Fitting a nanobody to a mixed charged and hydrophobic surface

A site that sets hydrophobic side chains beside charged ones asks a binder to cover the greasy surface while giving polar groups partners in place of the water they lose. The target here, a PPOX class F420-dependent oxidoreductase from Actinomycetota, posed that problem to a nanobody. All structures and binding changes were computed, and none was confirmed by measurement.

Target sequence: MDTAELLAARTHGVLVTLKRDGRPQLSNVVYHFDGDRILVSVTDDRAKTRNLRRDPRVSFHVTSEDYWTYVVVEGDAELSEVAGDPHDSTVDELVELYRSIQGEHSDWSDFRRAMVAERRVVLRIPVERTYGQV

Starting nanobody: ELQLVESGGGLVQAGGSLTVSCAASGDTSDINTMGWSRQAPGKERELVAEISDFFYINYADTVKGRFTISRDNAKNTLYLQMNSLKPEDTAMYYCAAAKEDSIGLQLDHWGQGTQVTVSG

This is the structural model for those sequences.
Amino acid sequence: MDTAELLAARTHGVLVTLKRDGRPQLSNVVYHFDGDRILVSVTDDRAKTRNLRRDPRVSFHVTSEDYWTYVVVEGDAELSEVAGDPHDSTVDELVELYRSIQGEHSDWSDFRRAMVAERRVVLRIPVERTYGQV
Amino acid sequence: ELQLVESGGGLVQAGGSLTVSCAASGDTSDINTMGWSRQAPGKERELVAEISDFFYINYADTVKGRFTISRDNAKNTLYLQMNSLKPEDTAMYYCAAAKEDSIGLQLDHWGQGTQVTVSG
Repeated sequence: MDTAELLAARTHGVLVTLKRDGRPQLSNVVYHFDGDRILVSVTDDRAKTRNLRRDPRVSFHVTSEDYWTYVVVEGDAELSEVAGDPHDSTVDELVELYRSIQGEHSDWSDFRRAMVAERRVVLRIPVERTYGQV
Repeated sequence: ELQLVESGGGLVQAGGSLTVSCAASGDTSDINTMGWSRQAPGKERELVAEISDFFYINYADTVKGRFTISRDNAKNTLYLQMNSLKPEDTAMYYCAAAKEDSIGLQLDHWGQGTQVTVSG
């Protein structure tokens, strides 16, 4: 198993961002790996999002359940614009992200409105550097 | 403190439907995954369904096609629509949550439960 296989096989990871004082903040997130980047849906007002607007450095940890196989991805996060309209490009990305994780939503119109109401943002982490045990 | 309060349990006949709800209050920041587990008398608690804050859903095989989980992030409310109920669905239904700092997103915050009883 290599890094890409592990990232593609898992759905959960630990996102590590940096607080103002430099202390890491760890967040459990659901993600999708598209072959090049780790994609996560976040809201604009969450602490992890505010940390990344200030300092884009990310570590992202993905592991097997028994912790013997794992990878840490290091990269600089990219953040989309905040969802502002049900048909803007951010909401289009969120629809495709949801589809990649869960498949078809039963009511896409309602989903799109929720993304705007929740002020959703797409977090993109390029897989630039990795370390771990695969 | 994160508080989870279930409601909507009751007695229903086999083949019937029931919706249970869970309201989260208190320290609701950074709730990631919410879910329902159930425990019948003399049995171990089992996961019924879970849903992430981005609406990623997982169901136990025993309820797929009959139960629908949903959540409203703005209201911090979780729902379980239970259709085609069977006597074996009789159990105490517990709302549960995992915050972002929970290991592996495991459900580790629990409500007091609401009783669902399916007769006939």

Numbering is sequential along each chain, with no antibody scheme. In the starting model, the binder's CDR2 loop placed F54, F55 and Y56 against the target's helices, while CDR3 lay by the target strand carrying N28. Binder D30, D53 and E100 met the target's basic residues R46, K48 and R120. Each variant was compared with the best design so far, called the reference.

The predicted outcome for F55→Y, against the starting design, was a gain. Tyrosine kept the backbone hydrogen bond to target Y98 and the contacts with F111 and M115. It also reached target A114 and E118, hydrogen bonding to the latter, so the added hydroxyl probably suited this polar edge of the hydrophobic patch. This variant became the reference.

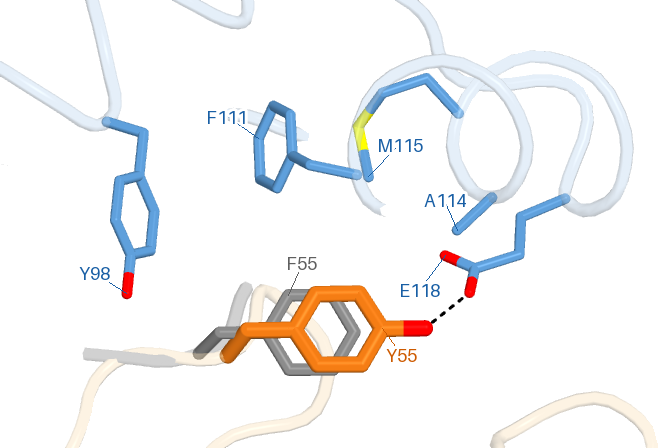
F55→Y beside target Y98, F111, A114, M115 and E118, with the old side chain gray, the new one orange and target residues blue. Dashes in these pictures mark polar contacts in a single prediction; the description keeps to bonds found in a majority of the models.

Given D30→G, the binder was expected to bind about as well as before. Glycine gave up the salt bridge with target R46 and only grazed that residue. The ion pair apparently added little, as often happens when water competes for both charges. The reference kept D30.

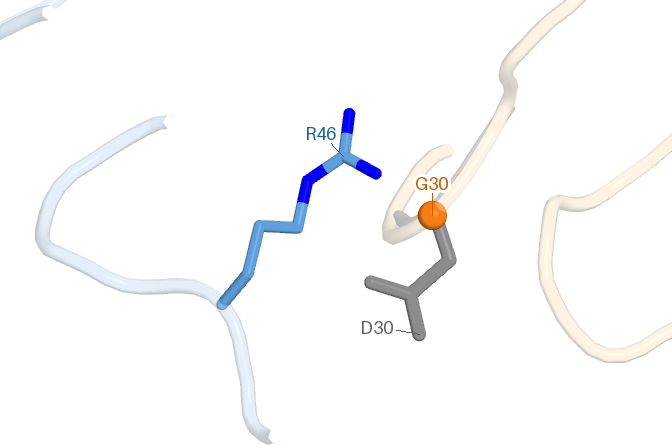
D30→G beside target R46.

With F54→S + Y56→F + I57→T + A98→R, predicted binding fell sharply, and the swaps were dropped. Binder F54 had nestled among target S41, L94, L97, Y98, F111, M115 and R120, whereas serine offered only a hydrogen bond to R120. Binder F56 kept tyrosine's contacts, T57 added a hydrogen bond to target Q102, and R98 merely brushed target N28. Binder D53 also lost its salt bridge to target R120, and L105 its contact with target N28. Emptying the hydrophobic pocket was the likeliest cause, though no swap was isolated.

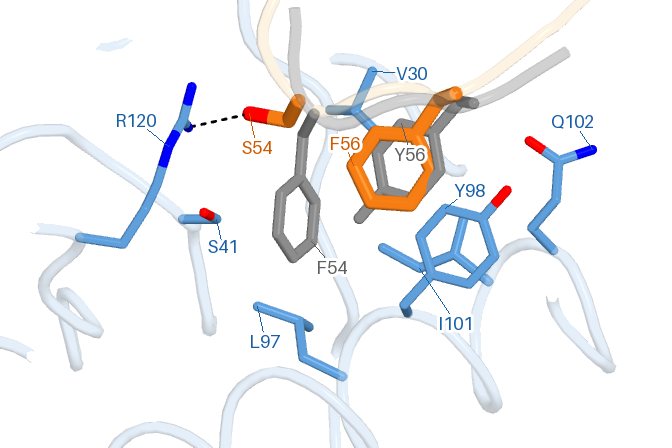
F54→S and Y56→F among target V30, S41, L97, Y98, I101, Q102 and R120.

For Y56→R, the computed result was a loss, so tyrosine stayed. Its ring had rested against target V30, Y98, I101 and Q102. Arginine reached target T11 and hydrogen bonded to the I101 backbone, but left Y98 and Q102, and binder D53 lost its salt bridge to target R120. A flexible, charged chain seemed a poor substitute for a ring here.

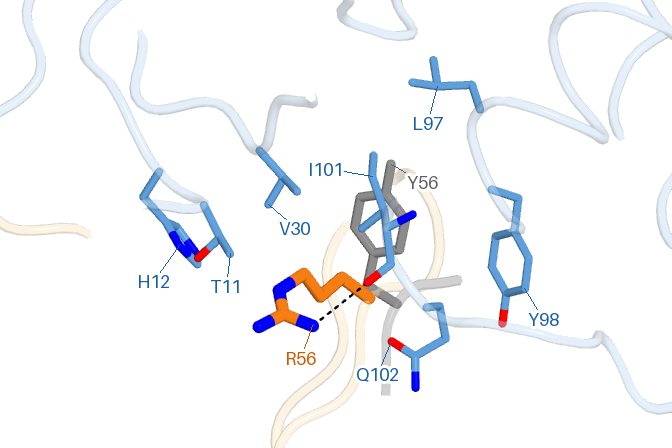
Y56→R near target T11, V30, Y98, I101 and Q102.

A binder carrying Y56→F + L105→G was predicted to bind much like the reference, which stood. Phenylalanine preserved the contacts of binder Y56, while glycine in CDR3 nearly abandoned target N28. Unless the swaps offset each other, neither the hydroxyl nor the leucine side chain contributed much.

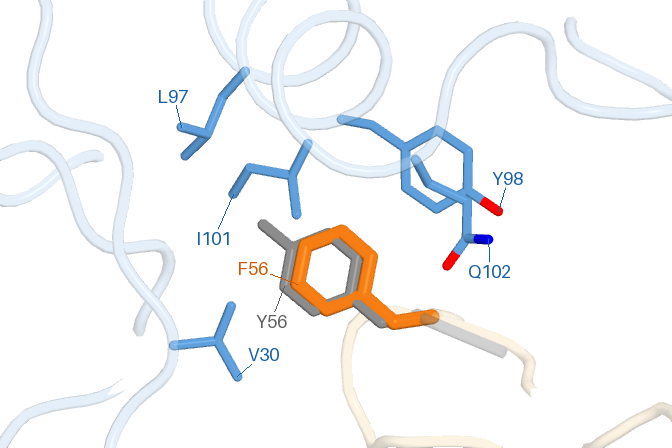
Y56→F against target V30, L97, Y98, I101 and Q102.

Making F54→H sent predicted binding far down, and the swap was discarded. The complex could not be modelled reliably, so there were no new contacts to read. Histidine is aromatic but smaller and more polar than phenylalanine, and, like serine, it probably matched the target's hydrophobic pocket poorly.

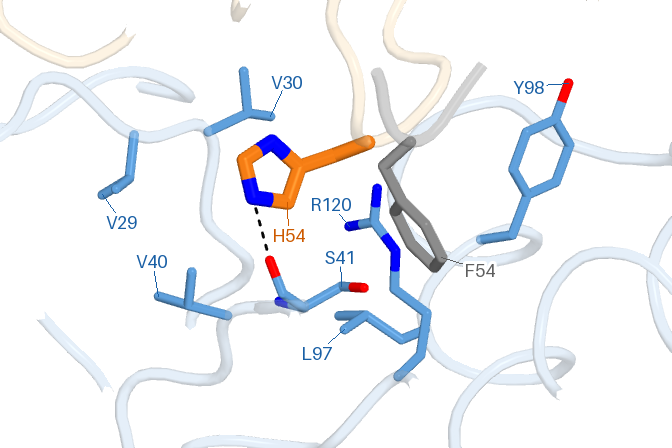
F54→H with target S41, L97, Y98 and R120.

The modelled outcome of Y55→H + Y56→S + E100→Y + S102→R was a large loss, leaving the reference unchanged. No dependable binding geometry emerged. The swaps replaced both binder tyrosines facing the helices, removed the carboxylate paired with target R46 and K48, and put a positive charge where serine had made no lasting contact. Any of these could have hurt.

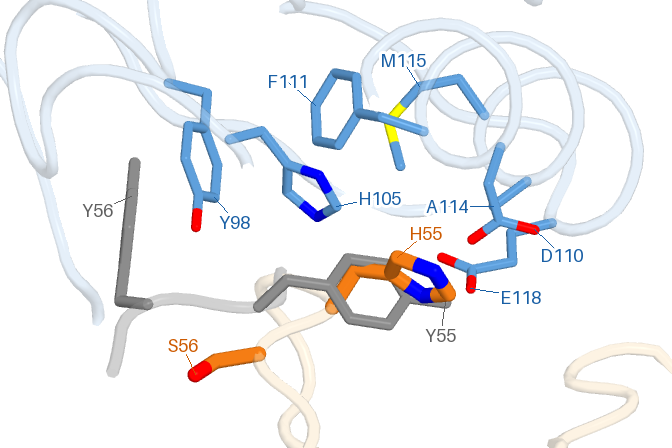
Y55→H and Y56→S with target Y98, F111, A114, M115 and E118.

Given I57→V + L105→F, the binder was expected to bind better. Valine kept isoleucine's backbone hydrogen bond to target Q102. Where leucine had touched only target N28, phenylalanine spread across H12, N28 and V29. A broad ring covering these strand residues was a plausible benefit, though valine might also have helped. Both swaps entered the reference.

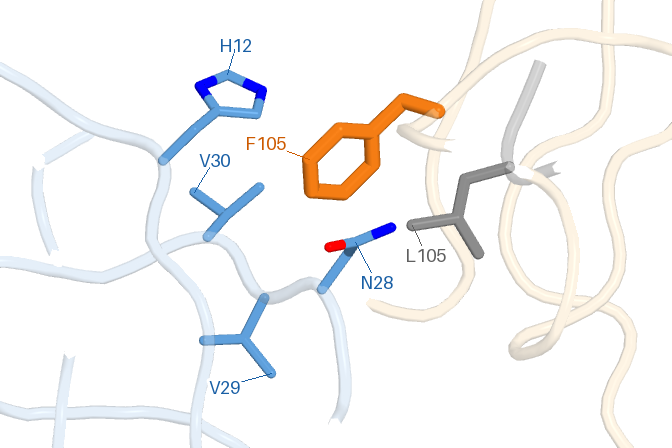
L105→F near target H12, N28, V29 and V30, with the old binder laid onto the new pose.

With V57→I + D101→G, computed binding went down, and neither swap was kept. Binder position 57 still bonded to target Q102 through its backbone, and binder position 101 had no lasting target contact in either form. The contacts did not explain the loss.

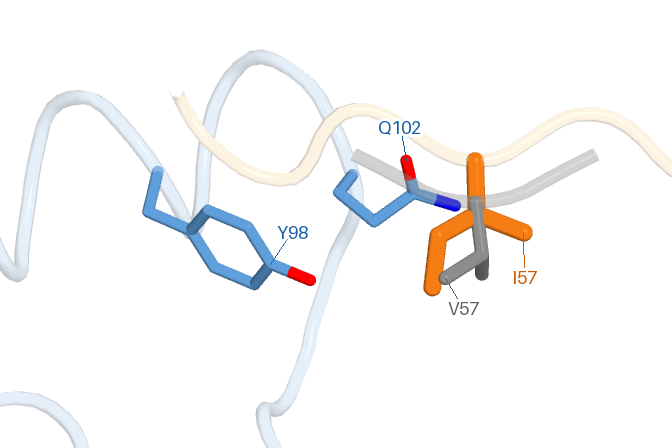
V57→I beside target Y98 and Q102.

The predicted result of D53→Q was a loss. Aspartate had formed salt bridges with target R46 and R120, whereas glutamine hydrogen bonded to R46 and kept only the backbone bond to R120. Elsewhere, binder N32 and E100 gained hydrogen bonds to target N28, while Y55 slipped off target F111. A neutral amide probably could not replace a negative charge between arginines, and D53 stayed.

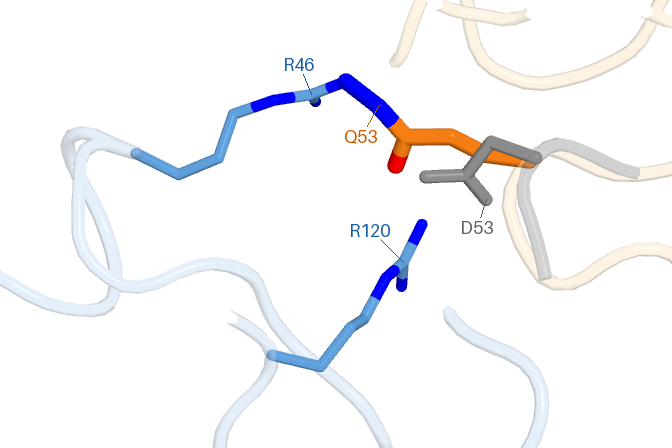
D53→Q with target R46 and R120.

A binder with Y56→W + F105→I was expected to bind worse, and it was set aside. Tryptophan reached target H12 but left Y98 and Q102, and isoleucine only skimmed target N28 where phenylalanine had covered the strands. Binder Y55 also lost its backbone bond to target Y98 and its contacts with F111 and A114. The bulky indole may have displaced CDR2, but its effect could not be separated from the loss of the CDR3 ring.

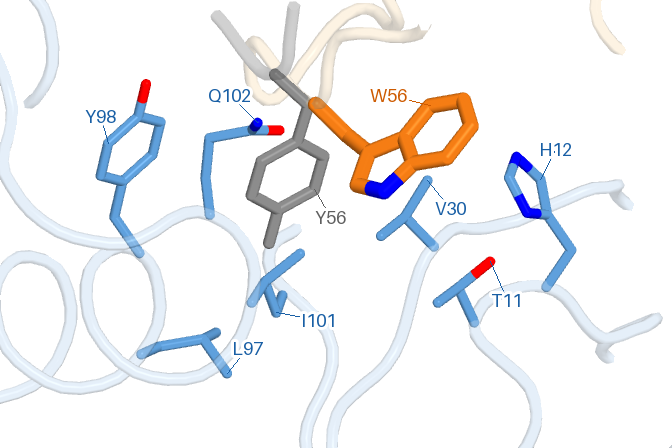
Y56→W near target H12, V30, Y98, I101 and Q102.

Making V57→I + K99→G lowered predicted binding greatly, so the reference held. The backbone bond to target Q102 persisted, and neither lysine nor glycine at binder position 99 engaged the target steadily. Binder F54 lost contact with target R120, while N32 and E100 gained hydrogen bonds to target N28. These shifts did not account for so large a drop.

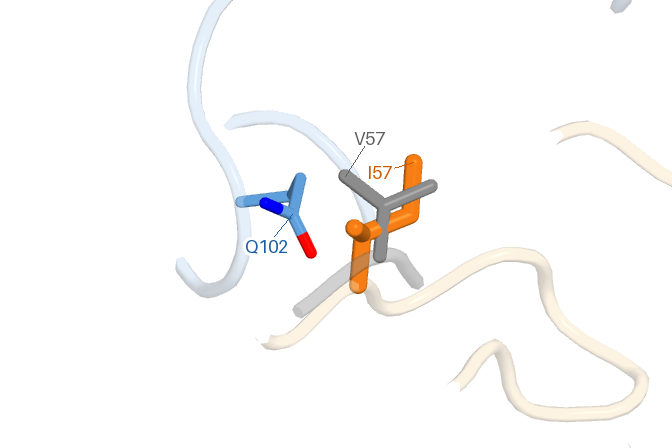
V57→I beside target Q102.

For G104→K + F105→V, the computed outcome was a loss, and both swaps were rejected. Glycine had lightly touched target N28, and phenylalanine had lain across H12, N28 and V29, but neither replacement held any stable contact. This again suggested that a short, branched side chain lacked the ring's reach, although the lysine might have shared the blame.

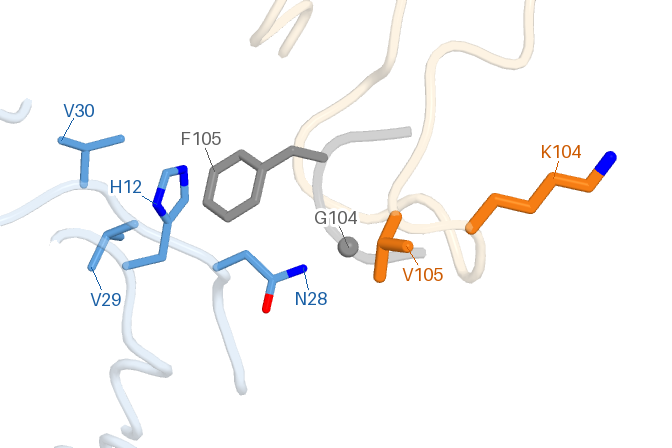
G104→K and F105→V near target H12, N28, V29 and V30.

Given D30→E, the binder was predicted to bind about the same, and aspartate remained. Glutamate leaned against target R46 without retaining the salt bridge. As with glycine, losing this ion pair appeared to cost little.

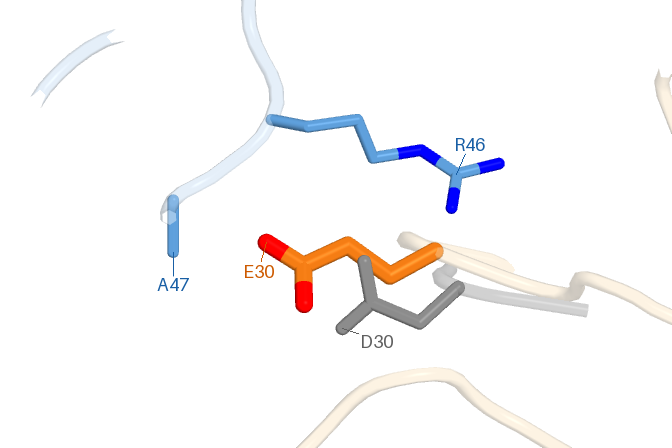
D30→E beside target R46 and A47.

With S29→Q + N32→L + K99→G + L107→F, predicted binding went up, and all four swaps joined the reference. In CDR1, Q29 made a new backbone hydrogen bond to target R46, and L32 settled against target N28, which asparagine had only grazed. In CDR3, G99 brushed N28, while position 107 still had no steady target contact. Binder E100 gained backbone hydrogen bonds with target N28, though Y55 lost target A114 and F105 lost target V29. A closer fit around N28 may have helped, but no single swap could be credited. K99→G had also appeared in a large loss, so its own effect remained unclear.

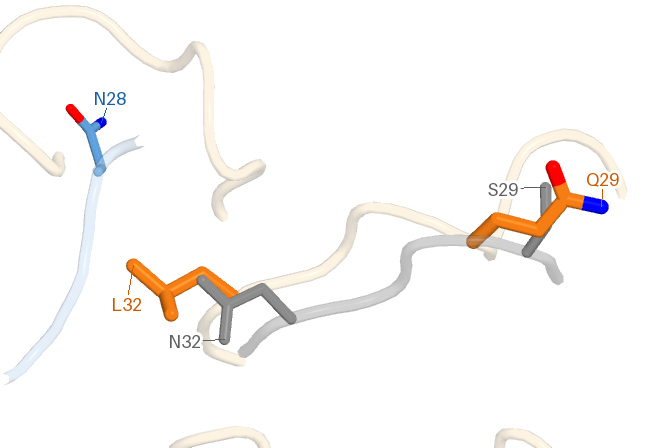
N32→L and S29→Q with target N28.

The modelled outcome of D53→S + E100→D + D101→E + S102→G was a large loss, and none was adopted. Binder S53 kept the backbone bond to target R120 but lost the salt bridge. The shorter D100 touched target N28 but no longer paired with R46 or K48. Binder E101 took over K48 and a backbone pairing with N28, while G102 lost serine's backbone bond to N28. Binder L32 also left N28, and I103 gained a backbone bond to target H12. CDR3 seemed to have shifted, with its new contacts failing to repay the lost arginine pairings.

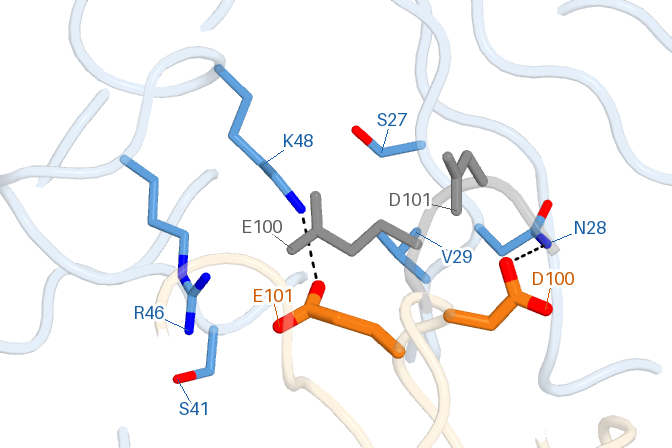
E100→D and D101→E near target S27, N28, V29, R46 and K48.

The best design overall carried S29→Q + N32→L + F55→Y + I57→V + K99→G + L105→F + L107→F. It was predicted to bind far better than the start, with a confidently modelled interface.

Final nanobody: ELQLVESGGGLVQAGGSLTVSCAASGDTQDILTMGWSRQAPGKERELVAEISDFYYVNYADTVKGRFTISRDNAKNTLYLQMNSLKPEDTAMYYCAAAGEDSIGFQFDHWGQGTQVTVSG

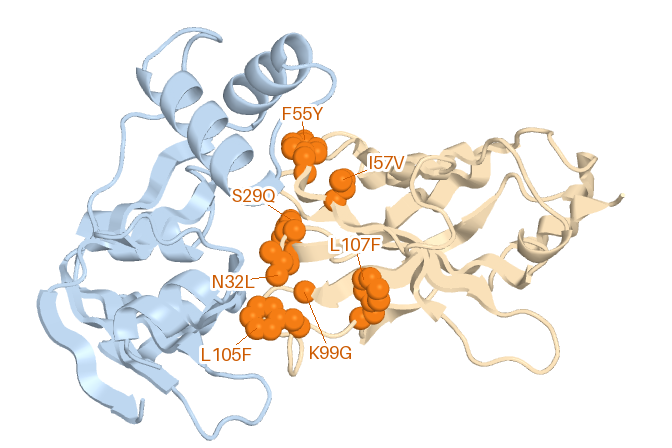
The final complex, with the target pale blue, the binder pale orange and side chains that differ from the start as orange spheres.

The predictions favored an aromatic core in the binder's CDR2: phenylalanine at 54 for the hydrophobic pocket, tyrosine at 55 to reach target E118, and tyrosine, or probably phenylalanine, at 56. Around that core they favored aspartate at binder position 53 for target R120. With less certainty, because the swaps came in groups, they also favored glutamate at 100 for target R46 and K48, valine at 57, and leucine at 32 and phenylalanine at 105 around target N28. Binder position 30 tolerated both replacements tried. The changes to avoid were smaller polar residues at 54, arginine and possibly tryptophan at 56, loss of the charge at 53, and, probably, trading the ring at 105 for a short, branched side chain.